The starting design is an antibody Fv that sits against a DUF3037 domain-containing protein from Bacteroidota, with its heavy-chain loops making most of the contact. All structures and binding effects here are computed, not measured in experiments.

Target: MPEKTLYEYAVVRLVPRVEREEFINVGVALYCRKNRFANVLFHIDETRAHLLCPDVDLEMIRKHLESFVKICVGDKDGGKLATLDLTERFRWLTANRSTVIQCSPVHPGLCNDPAVTLQLLFEKLVL

Starting design: VH: QVQLQESGPGLVKPSETLSLTCTVSGFSVIGNFWHWVRQAPGKGLEWLGVILSKGNVYYNTPFTSRLTISVDTSKNQFSLKLSSVTAADTAVYYCARFRILHFSHWGQGTLVTVSS VL: EIVLTQSPDFQSVTPKEKVTITCRASQSVDSYLHWYQQKPDQSPKLLIKHASTLASGIPSRFSGSGSGTDFTLTINSLEAEDAATYYCQQLYSTRSTFGQGTKLEIK

Computed backbone of the complex, before any changes:
């Protein structure tokens, strides 16, 4: 039988007005220690974002999400946080925060292929 | 409009390294998974590999020792290098964007001929 | 490695006929099986994604069905322009694979 591995994921949320606690899902971040995998996919439905907050600055939000991705994957352009090890980057990104980009609680699961699992979760939870 | 375009030398000598670049326009290389596929003349499609992120690549088994796929976020490009080529590596090379569990975009393809 | 086996390898067909091409996977790929059409000197063109979802701009005479290991591409009323080579592809694994191809020619 193929060996399944433990993964953890969180949903990435756009919270345009943090005090209102209203959000839409804009991405999924997934971490698998055994495979040394950490990555994130994102998509902003602009119509839903504008319905939630007509004045939302989508360009600023995209920049925040790009920074999130760079930290998650350890890109050289992700600053000091991107130099942390894989586990620390995922824990930092998914920690509770009162910011415009937030994460859901972390959810564990078992997967055969973490990149495929990330795509499946992204389709189910964001698209 | 989102577009992928392969570029590189159309002729490579045996034993040298084949080097191709896929230029992405219309969106960022960040947050996408990038594949290379090739097709030798008269043959079927052959998957070569994928880059998920810097340092996170998967190669088709026969190519593991010769193939390198990389990404350059500052140029919005990703690349393929295949070392120690022979005539068997003559093919049309395609780059492709993987998203939502399918290839959502393909490049037009570029023919690379390996010949003395 | 997930092997995809198409049937038939080649078929000579008459316009307006119904044509069926099959793809069998060596293990389950759930519904993550895609169909492409490729004409000479062109890149592959997506026809069907996720086993049964028609890609944008593809005529409704094309349809796909199946899940798990057995998949079918159907062309309900063949047109001359449908002469091409057809490939199935799985992306259930990040290590994608393609079927060997099915060539359709017009009689």
């Amino acid at each position: 039988m193929p060996e399944k591995t433990l993964y953890e994921y969180a949903v990435v949320r756009l919270v345009p007005r943090v005090e209102r606690e209203e959000f839409i899902n804009v991405g999924v971040a997934l971490y698998c220690r055994k495979n040394r995998f950490a990555n994130v996919l994102f998509h902003i439905d602009e119509t839903r974002a504008h319905l939630l907050c007509p004045d939302v600055d989508l360009e600023m939000i995209r920049k925040h999400l790009e920074s999130f991705v760079k930290i998650c994957v350890g890109d050289k352009d992700g600053g000091k946080l991107a130099t942390l090890d894989l586990t620390e980057r995922f824990r930092w990104l998914t920690a509770n925060r009162s910011t415009v980009i937030q994460c859901s609680p972390v959810h564990p699961g078992l997967c055969n292929d973490p990149a495929v699992t990330l795509q499946l979760l992204f389709e189910k939870l964001v698209l | 409009q989102v577009q992928l375009q392969e570029s590189g030398p159309g002729l490579v000598k045996p034993s040298e390294t084949l080097s191709l670049t896929c230029t992405v326009s219309g969106f960022s290389v960040i947050g996408n998974f990038w594949h290379w596929v090739r097709q030798a003349p008269g043959k079927g499609l052959e998957w070569l590999g994928v880059i998920l992120s810097k340092g996170n690549v998967y190669y088709n088994t026969p190519f593991t020792s010769r193939l390198t796929i990389s990404v350059d976020t500052s140029k919005n490009q990703f690349s393929l290098k295949l070392s120690s080529v022979t005539a068997a590596d003559t093919a049309v090379y395609y780059c492709a964007r993987f998203r939502i569990l399918h290839f959502s975009h393909w490049g037009q393809g570029t023919l690379v001929t390996v010949s003395s | 490695e997930i092997v995809l086996t198409q049937s038939p390898d080649f078929q000579s067909v008459t316009p307006k006929e119904k044509v069926t091409i099959t793809c069998r996977a060596s293990q389950s790929v759930d519904s993550y099986l895609h169909w492409y059409q490729q004409k000479p000197d062109q890149s592959p063109k997506l026809l069907i994604k996720h086993a049964s979802t028609l890609a944008s701009g593809i005529p409704s005479r094309f349809s796909g069905s199946g899940s798990g290991t057995d998949f079918t591409l159907t062309i309900n009323s063949l047109e001359a322009e449908d002469a091409a080579t057809y490939y199935c592809q799985q992306l259930y694994s990040t290590r994608s694979t393609f079927g060997q191809g099915t060539k359709l020619e017009i009689k």

Residues are numbered sequentially along each chain. Heavy-chain Ile30 and Ser53 rest on a target helix at Val69, Lys70 and Val73. Heavy-chain Phe33 and Leu52 meet target Ala115, and Leu52 also lies against target Phe37 and makes a backbone hydrogen bond to Asn39.

Heavy-chain Phe98, Ile100 and Leu101 gather around target Gln119, while heavy-chain Arg99 leans on target Phe122 and hydrogen-bonds to the Phe42 backbone. Light-chain Tyr32 covers target Leu120, and light-chain Thr94 hydrogen-bonds to target Asp113.

The first candidate, heavy-chain I30D, R99F and L101I, is predicted to bind far worse than the start. It yields no reliable pose, so explanations are inferences from the old contacts. Aspartate brings a charge toward hydrophobic target Val69, and a phenylalanine side chain cannot hydrogen-bond to target Phe42.

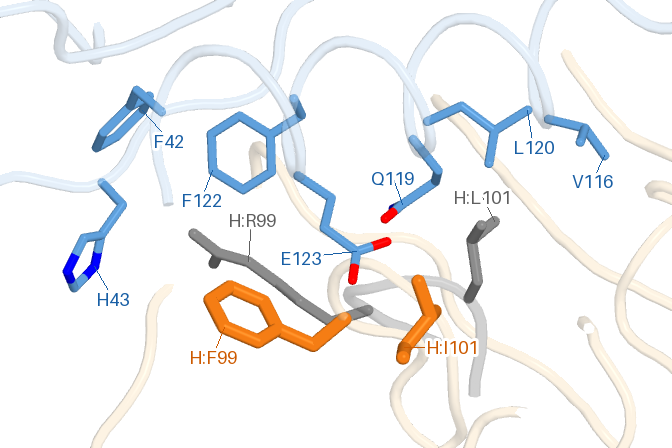
Heavy-chain L101I and R99F overlaid on the earlier pose near target Phe42, Leu120 and Phe122, with old side chains gray, new ones orange and target residues blue. These views use one predicted model apiece and draw its polar contacts as dashes; the text counts only contacts that most of the models share.

Combining heavy-chain F98E and R99F with light-chain S31T is predicted to weaken binding. The pose is uncertain, but the heavy-chain loop gives up both its ring against target Gln119 and its arginine. Light-chain Ser31 has no lasting contact to lose.

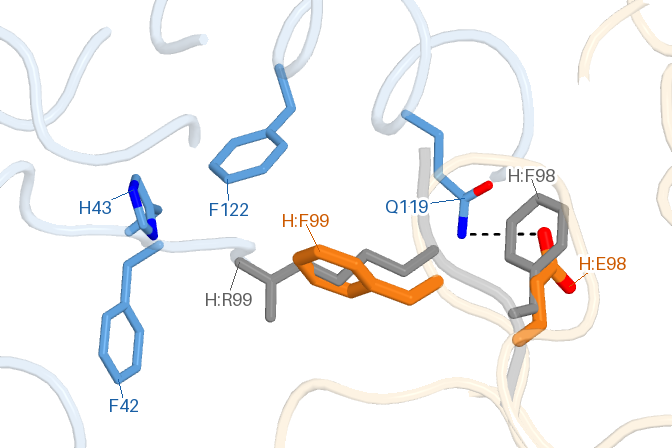
Heavy-chain R99F and F98E beside target Phe42, Gln119 and Phe122.

With heavy-chain S53R and F98Q and light-chain S93H, the design is less likely to bind, by the model. Arginine may be too bulky where serine fits against target Val73, though no dependable structure confirms this.

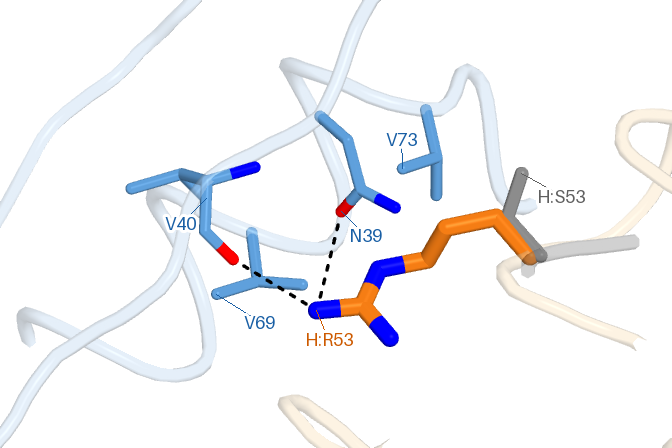
Heavy-chain S53R near target Val69 and Val73.

Heavy-chain N56I, R99L and L101Q together are predicted to weaken binding. The new contacts are unresolved. Heavy-chain Leu101 normally lies against target Gln119 and Leu120, and polar glutamine may be a poorer partner for the latter.

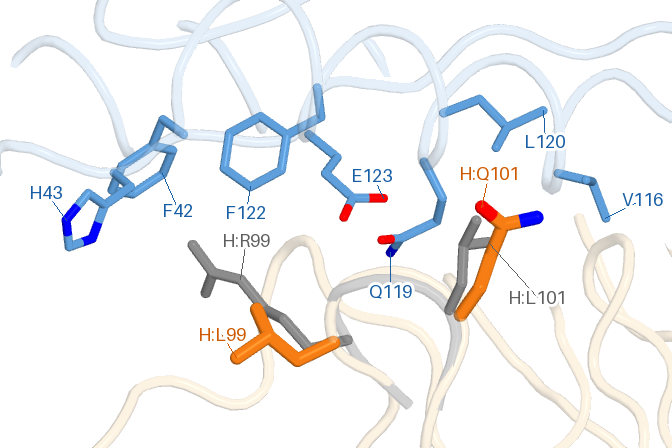
Heavy-chain L101Q and R99L overlaid on the earlier pose near target Gln119, Leu120 and Phe122.

The candidate carrying heavy-chain G31V, N56W and I100F is predicted to bind more weakly, and its placement is unclear. Every mutation adds bulk, so crowding is plausible, for instance where heavy-chain Ile100 fits against target Glu123 and Leu127.

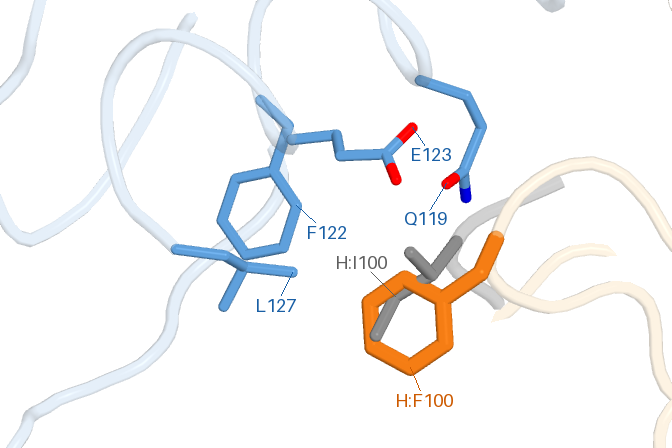
Heavy-chain I100F with target Gln119, Phe122, Glu123 and Leu127.

Heavy-chain F33R and I100T, with light-chain Y32L, are predicted to weaken binding greatly. No trustworthy pose emerges. Putting a charge against target Ala115 could be costly, and threonine offers target Leu127 less hydrophobic surface than isoleucine does.

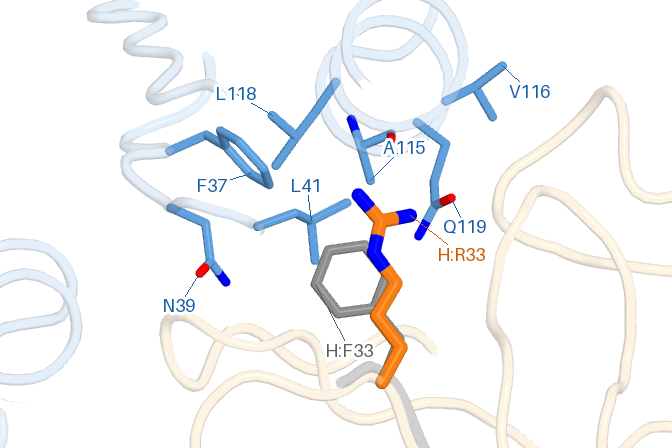
Heavy-chain F33R overlaid on the earlier pose near target Phe37, Ala115 and Gln119.

With heavy-chain F98N and R99L and light-chain T94S, the design is predicted to bind far better and becomes the running best. Light-chain Ser94 keeps threonine's hydroxyl group and its hydrogen bonds to target Asp113. Heavy-chain Asn98 and Leu99 only graze target Gln119, and the arginine's contacts disappear.

The gains lie elsewhere: heavy-chain Ile30 reaches target Asp75, heavy-chain Phe33 meets target Phe37, and heavy-chain Asn56 hydrogen-bonds to the backbone of target Arg36. The combination may let neighboring loops settle more closely, but no single mutation can take the credit. All three carry forward.

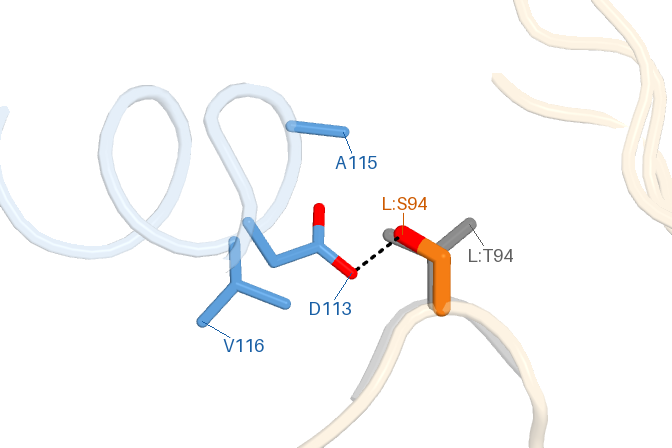
Light-chain T94S beside target Asp113, Ala115 and Val116.

On this new background, heavy-chain I30V, F33H and I100Q are predicted to weaken binding sharply. The pose is unresolved, but each mutation trims hydrophobic surface or adds polarity. Glutamine, for example, replaces an isoleucine nestled against target Phe122, Glu123 and Leu127.

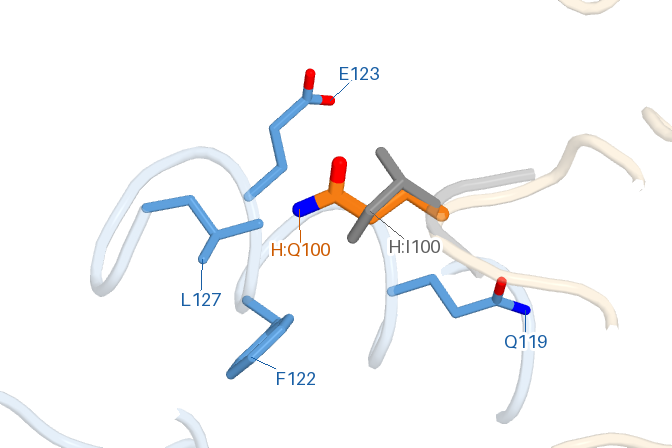
Heavy-chain I100Q overlaid on the earlier pose near target Phe122, Glu123 and Leu127.

Heavy-chain L52Q and N98E with light-chain Y32L give a candidate predicted to bind far worse. Heavy-chain Gln52 keeps the backbone bond to target Asn39 but loses the packing against Phe37 and Ala115. Heavy-chain Phe33 also leaves target Phe37 and Asn39, and heavy-chain Thr73 loses its hydrogen bond to target Asp75.

Light-chain Leu32 no longer covers target Leu120. A new hydrogen bond from heavy-chain Glu98 to target Gln119 apparently cannot offset these losses.

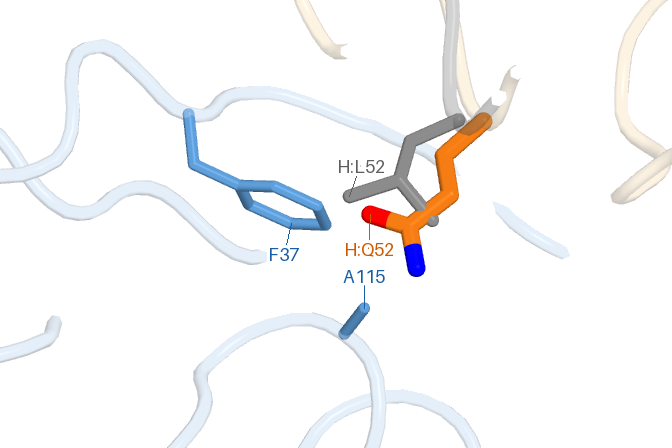
Heavy-chain L52Q with target Phe37 and Ala115.

Heavy-chain L52M and I100L, plus light-chain S94Y, make the design much less likely to bind, by the model. Without a firm pose, the cause stays open. Tyrosine may not fit beside target Asp113, and the heavy-chain replacements, though still hydrophobic, differ in shape.

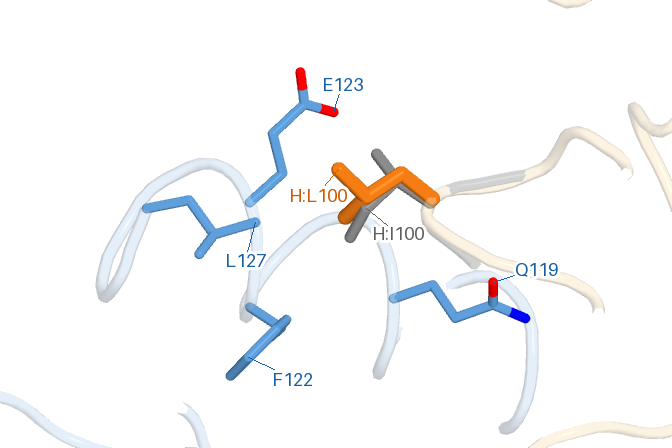
Heavy-chain I100L near target Phe122, Glu123 and Leu127.

The candidate with heavy-chain S53H, N56L and N98T is predicted to bind much more weakly. Heavy-chain His53 adds a hydrogen bond to target Asp75, while heavy-chain Leu56 trades the bond to target Arg36 for packing against Phe37. Heavy-chain Phe33 shifts from target Phe37 and Asn39 to Leu41, and heavy-chain Ile30 exchanges target Asp75 for Glu66. The new contacts seem to be worth less than those they replace.

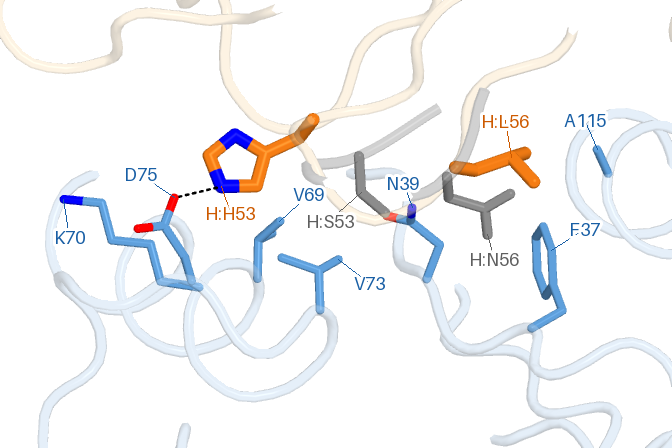
Heavy-chain S53H and N56L near target Phe37, Val73 and Asp75, with the old binder overlaid on the new pose.

Heavy-chain L101F with light-chain H50Y and S93M is predicted to weaken binding substantially. The model cannot place this candidate reliably. A rigid ring may fit poorly where leucine sits among target Val116, Gln119 and Leu120.

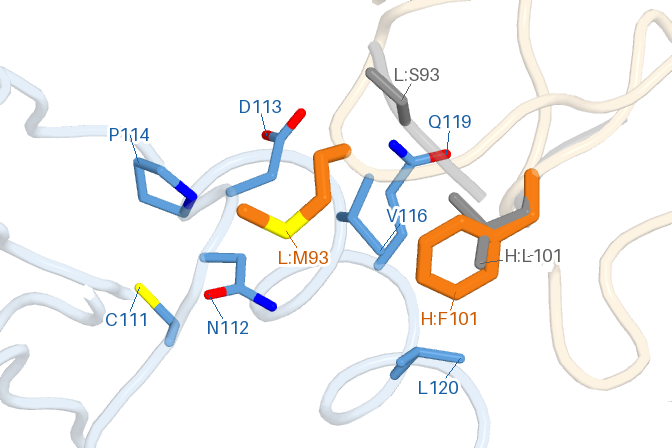
Heavy-chain L101F and light-chain S93M overlaid on the earlier pose near target Asp113, Val116 and Leu120.

Light-chain S31T, L91T and S93T leave predicted binding about the same and are not kept. These positions touch the target lightly or inconsistently both before and after, which may explain their tolerance. Some heavy-chain contacts shift, including that of Phe33 from target Phe37 to Leu41, so that shift need not be harmful by itself.

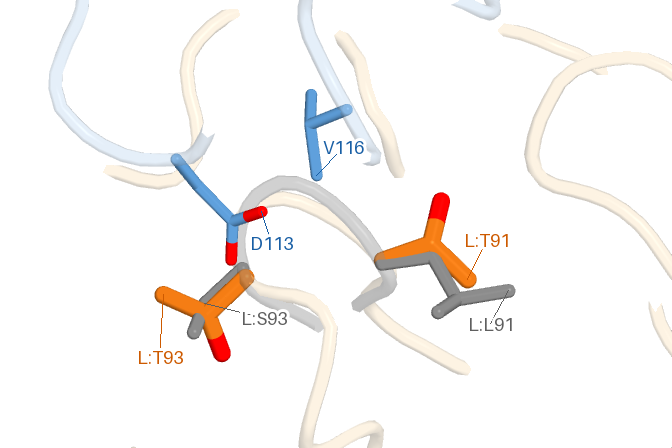
Light-chain S93T and L91T beside target Asp113 and Val116.

Heavy-chain V57T and L99R with light-chain Y32L are predicted to strengthen binding, and all three enter the running best. The restored heavy-chain Arg99 again hydrogen-bonds to the target Phe42 backbone and rests on Phe122, a job suited to a long side chain with a polar tip. Light-chain Tyr92 gains a hydrogen bond to target Asn112.

These gains may outweigh the packing lost by light-chain position 32 at target Leu120, heavy-chain Ile100 at target Glu123 and Leu127, and heavy-chain Leu101 at target Val116. Heavy-chain Thr57 makes no persistent contact.

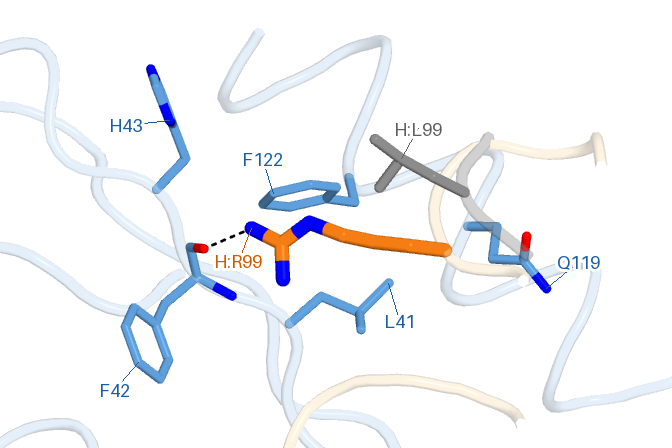
Heavy-chain L99R with target Phe42, Gln119 and Phe122.

With heavy-chain G31L and light-chain L32D and H50R, the design is predicted to bind worse than the running best. Heavy-chain Leu31 meets target Val69, and light-chain Arg50 forms a salt bridge with target Glu123. However, heavy-chain Arg99 loses target Phe42 and Phe122, and heavy-chain Ile100 loses its backbone bond to target Gln119 while regaining Glu123 and Leu127. The additions may pull this loop out of position.

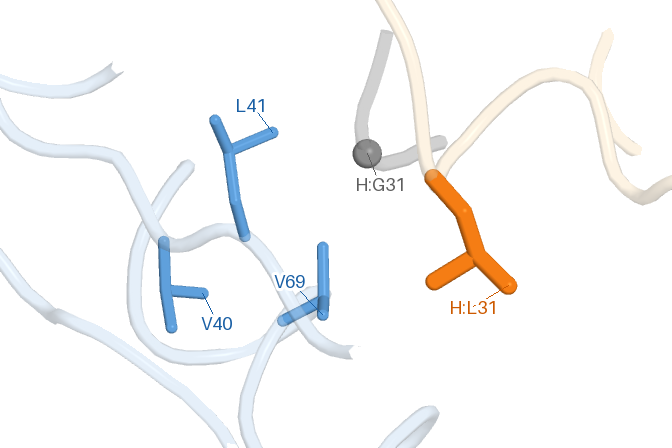
Heavy-chain G31L near target Val40, Leu41 and Val69.

Heavy-chain F33I and R99L with light-chain S94T are predicted to weaken binding greatly, leaving no dependable pose. Heavy-chain Leu99 and light-chain Thr94 each appear in an earlier running best, so suspicion falls on losing the ring that spans target Phe37, Asn39, Ala115 and Gln119. That mutation is not tested alone, however.

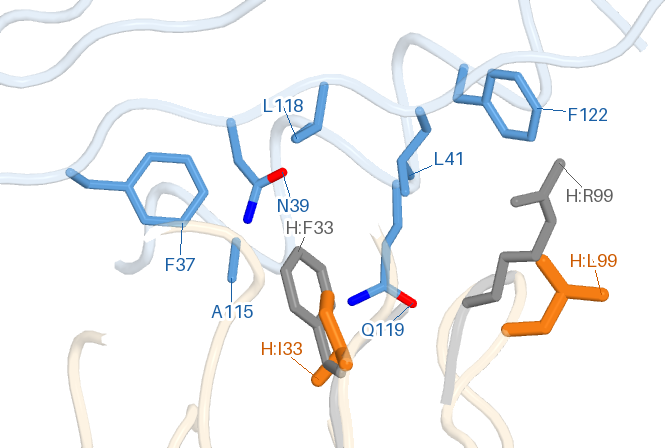
Heavy-chain F33I and R99L overlaid on the earlier pose near target Phe37, Ala115 and Phe122.

The best design overall is the fourteenth candidate, predicted to bind far more tightly than the start. It carries heavy-chain V57T and F98N and light-chain Y32L and T94S, with heavy-chain Arg99 back in place.

Final design: VH: QVQLQESGPGLVKPSETLSLTCTVSGFSVIGNFWHWVRQAPGKGLEWLGVILSKGNTYYNTPFTSRLTISVDTSKNQFSLKLSSVTAADTAVYYCARNRILHFSHWGQGTLVTVSS VL: EIVLTQSPDFQSVTPKEKVTITCRASQSVDSLLHWYQQKPDQSPKLLIKHASTLASGIPSRFSGSGSGTDFTLTINSLEAEDAATYYCQQLYSSRSTFGQGTKLEIK

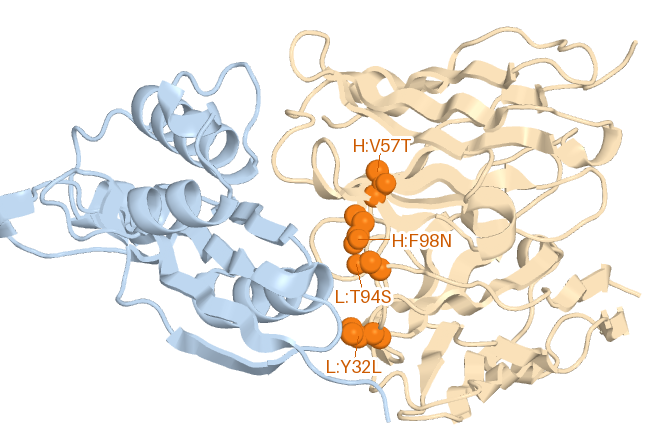
The final complex, with the target pale blue, the binder pale orange and side chains that differ from the start as orange spheres.

For this target, the predictions favor hydrophobic side chains of particular shapes on the heavy chain: Phe33 and Leu52 over target Phe37 and Ala115, Ile30 by target Val69, and Ile100 and Leu101 against target Phe122 and Leu120, with their backbones bonded to Gln119.

Around these, they favor hydrogen-bonding side chains: heavy-chain Asn56 for the target Arg36 backbone, heavy-chain Thr73 for target Asp75, heavy-chain Asn98 for target Gln119, light-chain Tyr92 for target Asn112, and a small light-chain Ser94 for target Asp113. Heavy-chain Arg99 suits the target Phe42 backbone, although leucine is tolerated in one combination.

Because the mutations come in groups, these preferences remain inferences. The predictions argue against putting charged or polar residues at the hydrophobic positions, enlarging side chains that already fit closely, or adding contacts at the expense of existing backbone hydrogen bonds.